Target, a TusA family sulfurtransferase from Acinetobacter: MTDPNATFIEIDAIGKPCPMPLLMLKRAIKSAPAQQKFCLKASDPNSEIDILRYCQLQKRQCQMIKISEHELHYIIE

Starting binder, a nanobody: QVQLQESGGGLVQAGGSLRLSCAASGRTSSIKTMGWFRQAPGTEREFVAAILRRYGLTYYADSVKGRFTISIDKAKNTVYLQMNSLKPEDTAVYYCAAAGDYTVLGDYDYWGQGTQVTVSS

The site centres on target strands carrying Q63, I65, I67, H73 and I75, bordered by loop residues such as F8 and E77. The nanobody meets it through R54, Y55, L57 and Y59 in CDR2 and Y102 and V104 in CDR3, numbered sequentially rather than by an antibody scheme.

All structures and binding effects here are predicted, not measured. Each variant makes substitutions in the baseline, the best binder so far.

Q: What do L52R and L57R do in CDR2?

A: Predicted binding is far weaker. L57 rests against target N5, F8 and I75, while L52 grazes I65 and I75. Two arginines may suit this largely nonpolar patch poorly, but the variant cannot be reliably placed.

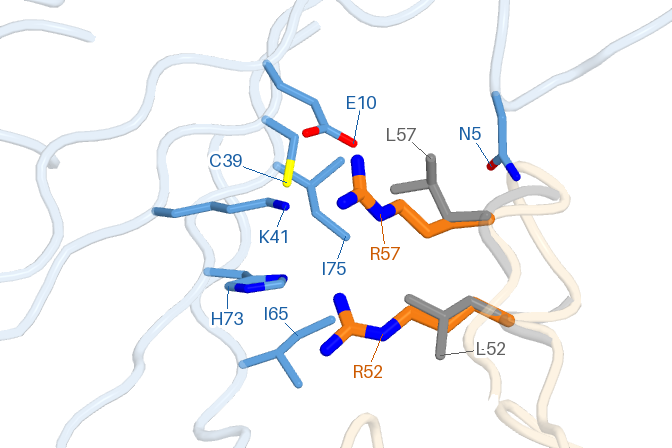
L52R and L57R on the earlier pose near target I65 and I75, with old side chains gray, new ones orange and target residues blue. Dashes in these pictures mark polar contacts in a single prediction; the text counts only contacts that most of the models share.

Q: How does Y55S fare with Y59K and L105F?

A: It ranks far lower, with no dependable binding geometry. Two rings disappear: Y55, which covers target F8, Q63, I75 and E77, and Y59, which touches target I67 and hydrogen-bonds to H73. Serine and lysine probably cannot reproduce that packing.

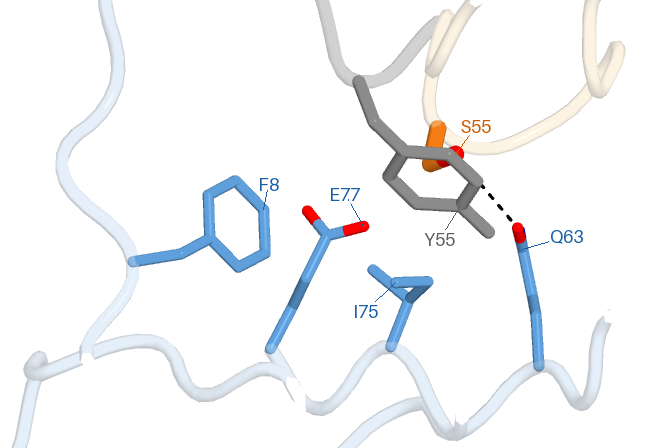
Y55S beside target F8, Q63, I75 and E77.

Q: What about L57R with Y59Q?

A: Predicted affinity is lower. R57 gains a salt bridge to target E10, but Q59 loses target H73, and Y55 leaves target F8. The lost aromatic contacts may outweigh the new charge pair.

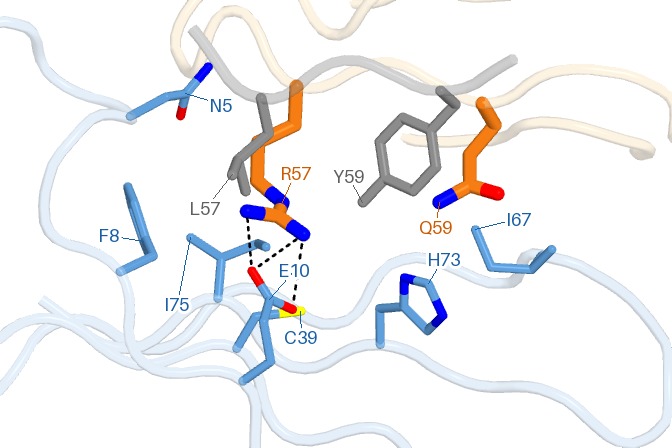
L57R and Y59Q with target E10, I67 and H73.

Q: What follows from L52W, Y55D and Y59S?

A: A large predicted loss, leaving the complex uncertain. Both CDR2 contact tyrosines go; aspartate might also repel target E77, and tryptophan might crowd target I65.

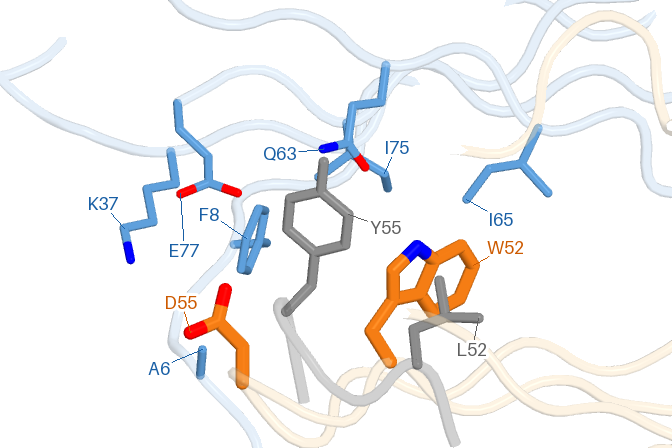
Y55D and L52W near target I65, I75 and E77.

Q: And L57W with Y59N?

A: Predicted binding is much weaker, and no trustworthy pose emerges. Asparagine is plausibly too small to replace tyrosine against target I67 and H73, though tryptophan's bulk could contribute.

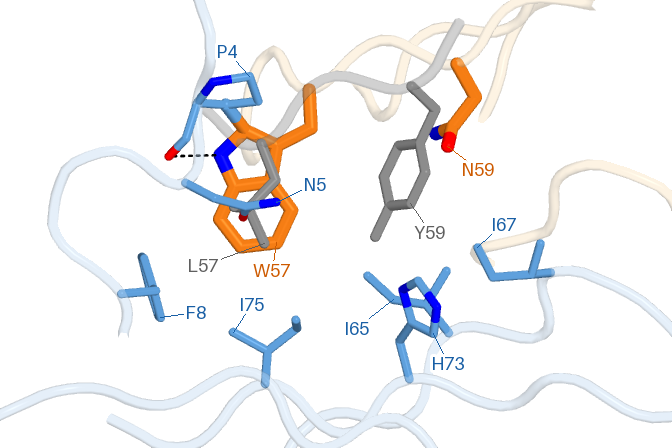
L57W and Y59N amid target F8, I67 and H73.

Q: How do L57K and the CDR3 substitutions D101K and G106I compare?

A: Predicted binding is stronger, and this becomes the baseline. K57 forms a salt bridge with target E10 and touches C39 and I75. I106 supplies a side chain where glycine has none, reaching target K66, S68 and E69. Binder residues 102–104 gain hydrogen bonds to the target's K66 backbone, suggesting strand-like pairing. K101 makes no lasting contact, but the three effects cannot be separated.

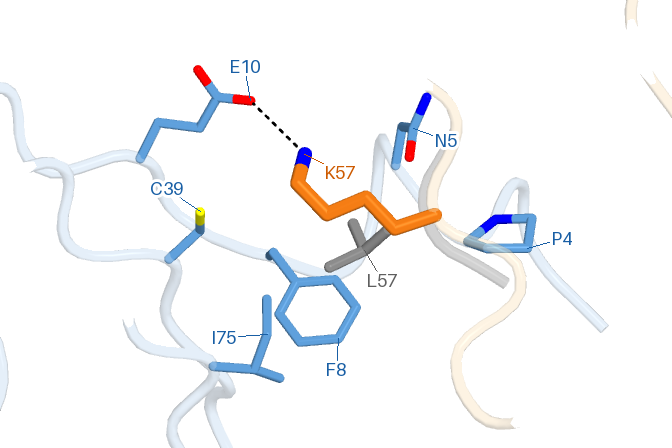
L57K near target E10, C39 and I75.

Q: What happens with Y55I, Y102F, L105S and I106P?

A: They are predicted to impair binding. Binder positions 105 and 106 disengage, and the hydrogen bonds to target K66 and salt bridge to E10 vanish. Proline's constrained backbone may disturb the CDR3 pairing.

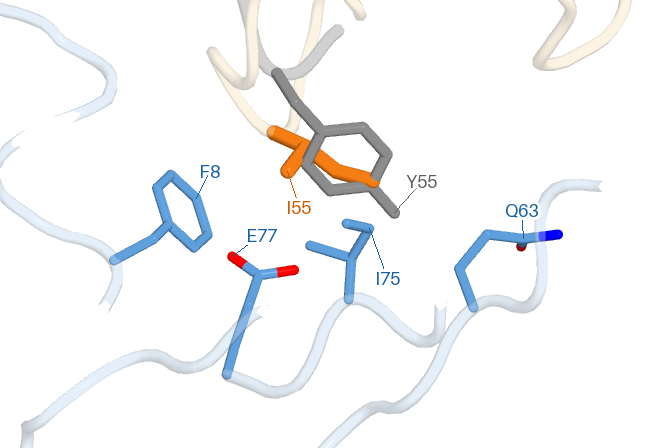
Y55I beside target F8, Q63 and I75.

Q: Where do L52S, K57L and L105K leave the design?

A: It ranks lower. The small S52 no longer reaches target I65, L57 cannot form the salt bridge to target E10, and Y59 loses its hydrogen bond to target H73. K105 preserves leucine's contacts, so the cost probably lies in CDR2.

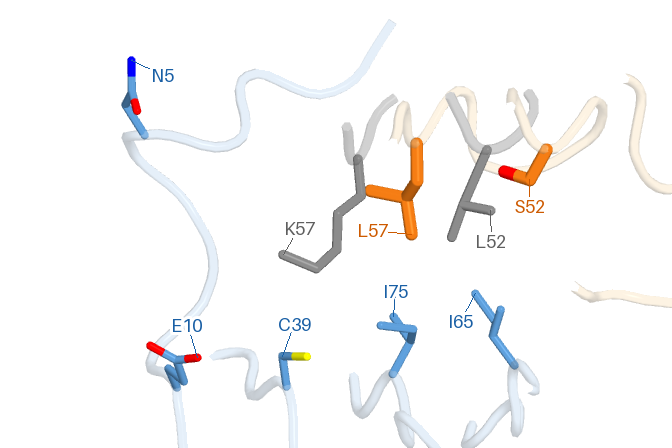
K57L and L52S with target E10, I65 and I75.

Q: What do T103M and V104D do in CDR3?

A: Predicted affinity is far lower. V104 lies against target I67, whereas D104 contacts K66. The backbone bonds to target K66 shift from binder residues 102 and 104 to 103 and 105, suggesting that a charge at this nonpolar spot pushes the loop out of register.

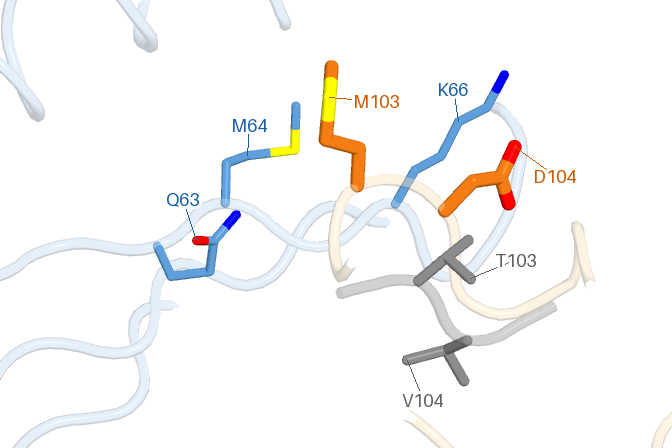
T103M and V104D near target M64 and K66, with the old binder laid onto the new pose.

Q: How does a variant with K57R, Y59R, L105F and D107G fare?

A: It ranks much lower and has no reliable placement. It removes Y59's ring from target H73 and D107's salt bridge to target K66, either of which could matter.

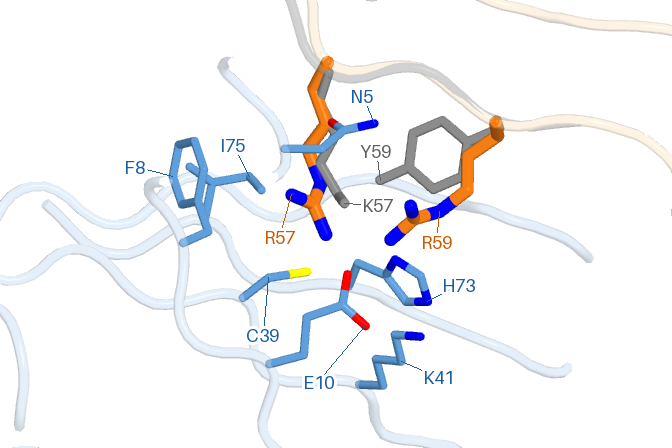
Y59R and K57R on the earlier pose, near target E10 and H73.

Q: What about Y55L, Y102V and L105M?

A: Predicted binding is weaker. L55 trades target Q63 and I75 for F8 and E77. V102 retains tyrosine's packing partners, but CDR3's hydrogen bonds to the target's K66 and I67 backbone disappear, a likely cost.

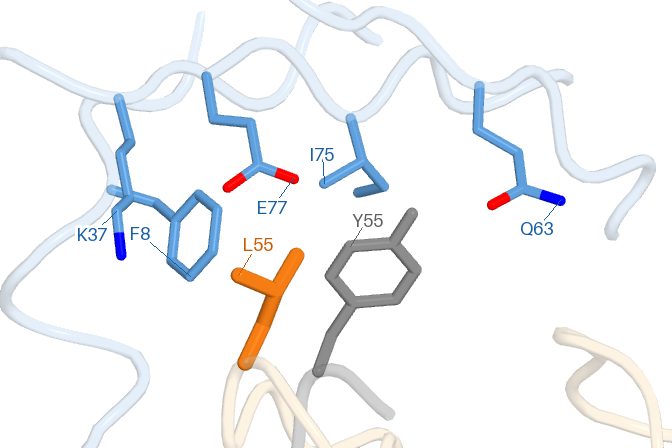
Y55L among target F8, Q63, I75 and E77.

Q: What results from L52I with L105K?

A: A predicted gain, so both are carried forward. I52 still touches target I65, and K105 keeps the packing and backbone bond with target I67. These unchanged contacts do not explain the improvement.

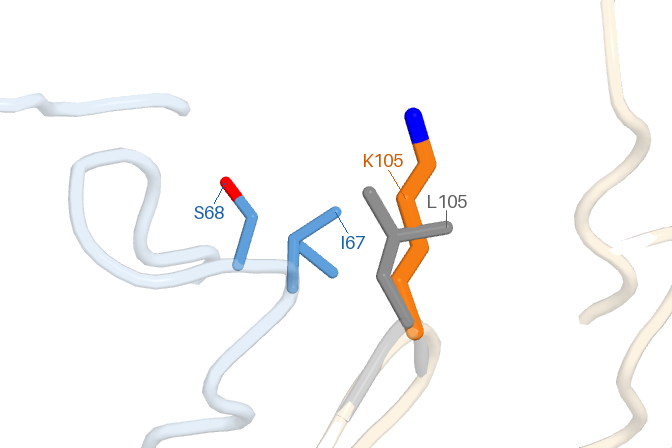
L105K beside target I67 and S68.

Q: How do R53I, G56L and K57L affect the design?

A: Predicted affinity is about the same, and the baseline stays. L57 exchanges target E10 and C39 for P4 while keeping I75, and Y59 loses target H73. Neither I53 nor L56 holds a contact, so what offsets the losses is unclear.

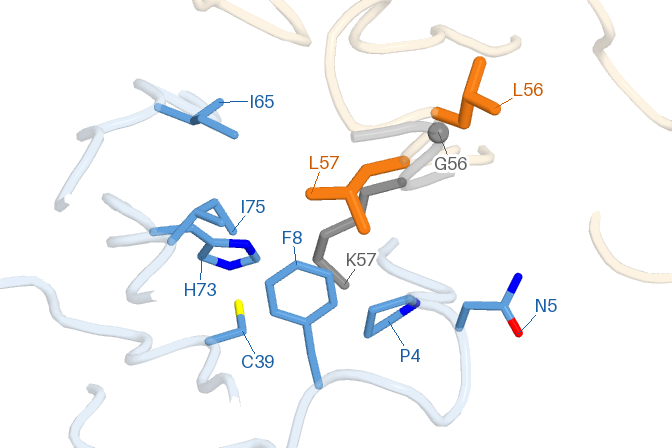
K57L and G56L near target P4, H73 and I75.

Q: What if G56L and K57L come instead with S30T in CDR1 and G100D in CDR3?

A: This variant ranks higher and becomes the baseline. L57 gives up the salt bridge but nestles among target M1, D3, F8 and I75, while L56 brushes target T2 and P4. Engaging the target's N-terminus may help. T30 and D100 make no stable contacts, so they, or the retained R53, presumably act indirectly.

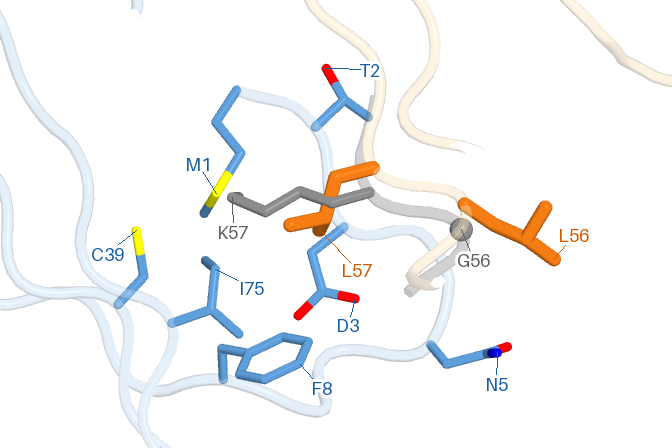
K57L and G56L with target M1, D3, F8 and I75.

Q: What is the effect of L57A and T58D?

A: Predicted binding is weaker. Alanine, probably too short, loses all of leucine's packing, and D58 lacks T58's backbone hydrogen bond to target T2.

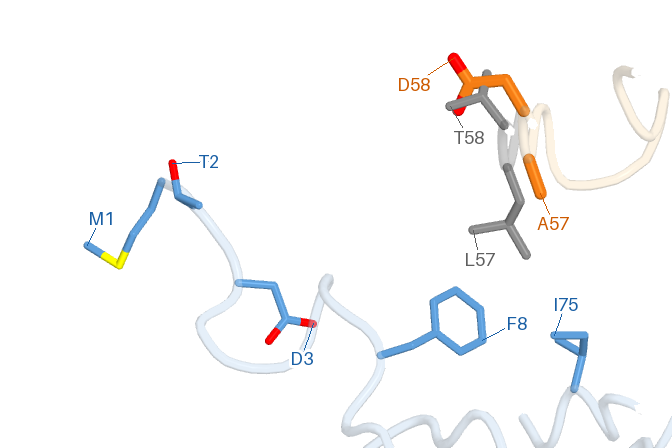
L57A and T58D near target M1, T2 and F8.

Q: How about I52T, Y55R, T58V and Y102F?

A: Together they bring a predicted loss. T52 only grazes target I65. R55 forms salt bridges with target D3 and E77, but abandons Q63 and I75 and approaches the positive K37. V58 and F102 keep their backbone bonds, pointing tentatively to positions 52 and 55.

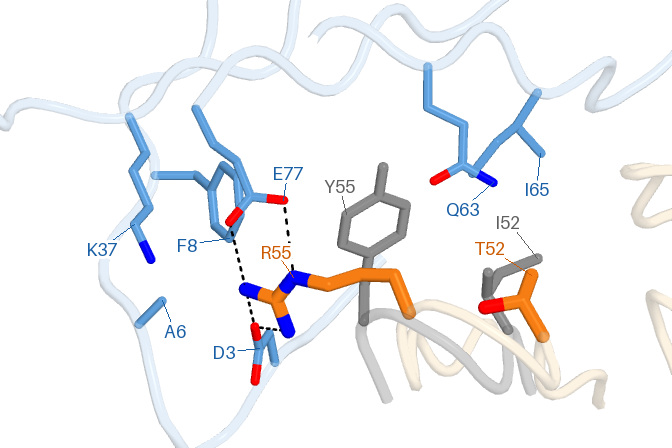
Y55R and I52T with target D3, K37, I65 and E77.

Q: What do R54Y, T58Y, T103N and I106L do?

A: They are predicted to impair binding. Y54 loses arginine's salt bridge to target E77 and hydrogen bond to Q61. Y58 and N103 drop the bonds to target T2 and K66, respectively. L106 keeps isoleucine's partners, so the lost polar contacts seem the likelier cause.

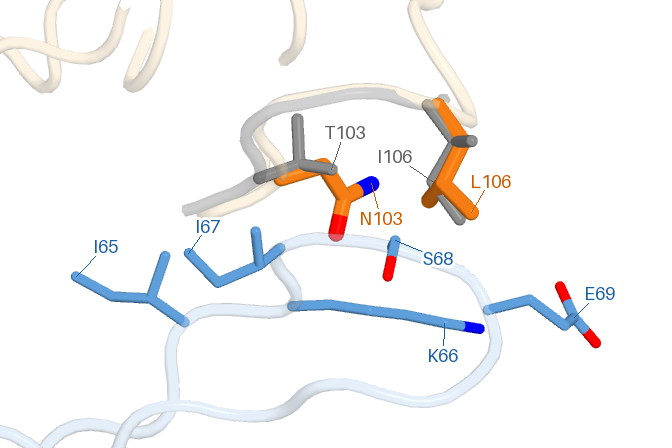
I106L and T103N along target K66, S68 and E69.

Q: Where does a variant with T58H, Y59N and Y102I rank?

A: Far lower, without a credible pose. Removing Y59's ring from target M1, I67 and H73 and Y102's from target Q63 and I65 may loosen both binding loops at once.

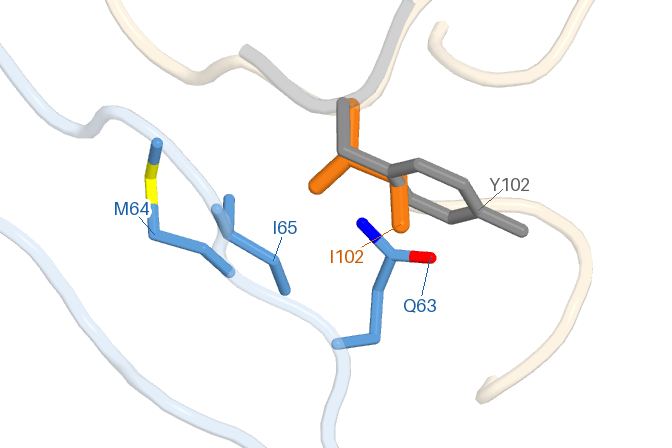
Y102I on the earlier pose beside target Q63, M64 and I65.

The best design carries S30T, L52I, G56L, G100D, D101K, L105K and G106I, with position 57 back at leucine. Its predicted binding is far stronger than the starting binder's, and its interface is modelled with confidence.

Final sequence: QVQLQESGGGLVQAGGSLRLSCAASGRTSTIKTMGWFRQAPGTEREFVAAIIRRYLLTYYADSVKGRFTISIDKAKNTVYLQMNSLKPEDTAVYYCAAADKYTVKIDYDYWGQGTQVTVSS

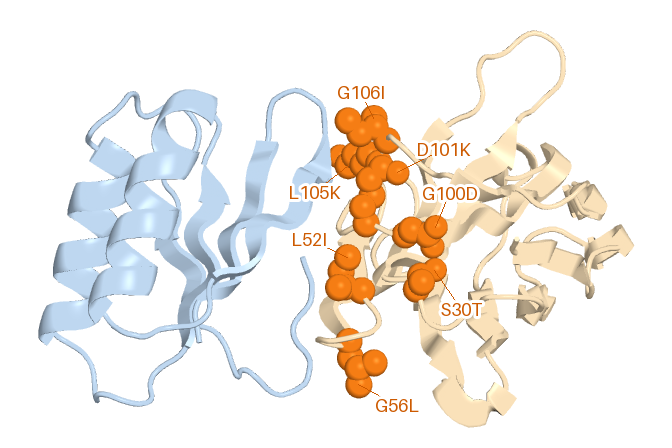
The final complex, with the target pale blue, the binder pale orange and side chains that differ from the start as orange spheres.

In CDR2, the predictions favor a branched nonpolar residue at 52 against target I65, arginine at 54 for target Q61 and E77, and tyrosines at 55 and 59 over target Q63, I75, I67 and H73. Position 57 can use lysine to reach target E10 or leucine to engage the target's N-terminus, alongside T58's backbone bond.

In CDR3, they favor Y102, T103, V104 and K105 hydrogen-bonded along the backbone of target K66 and I67, with tyrosine covering Q63 and I65, valine against I67, and an aliphatic residue at 106 beside target S68 and E69.

Because substitutions come in groups, these preferences are inferences. The predictions argue against replacing the three contact tyrosines, shrinking 52 or 57, putting an acidic residue at 104 or proline at 106, and trading aromatic packing for a salt bridge.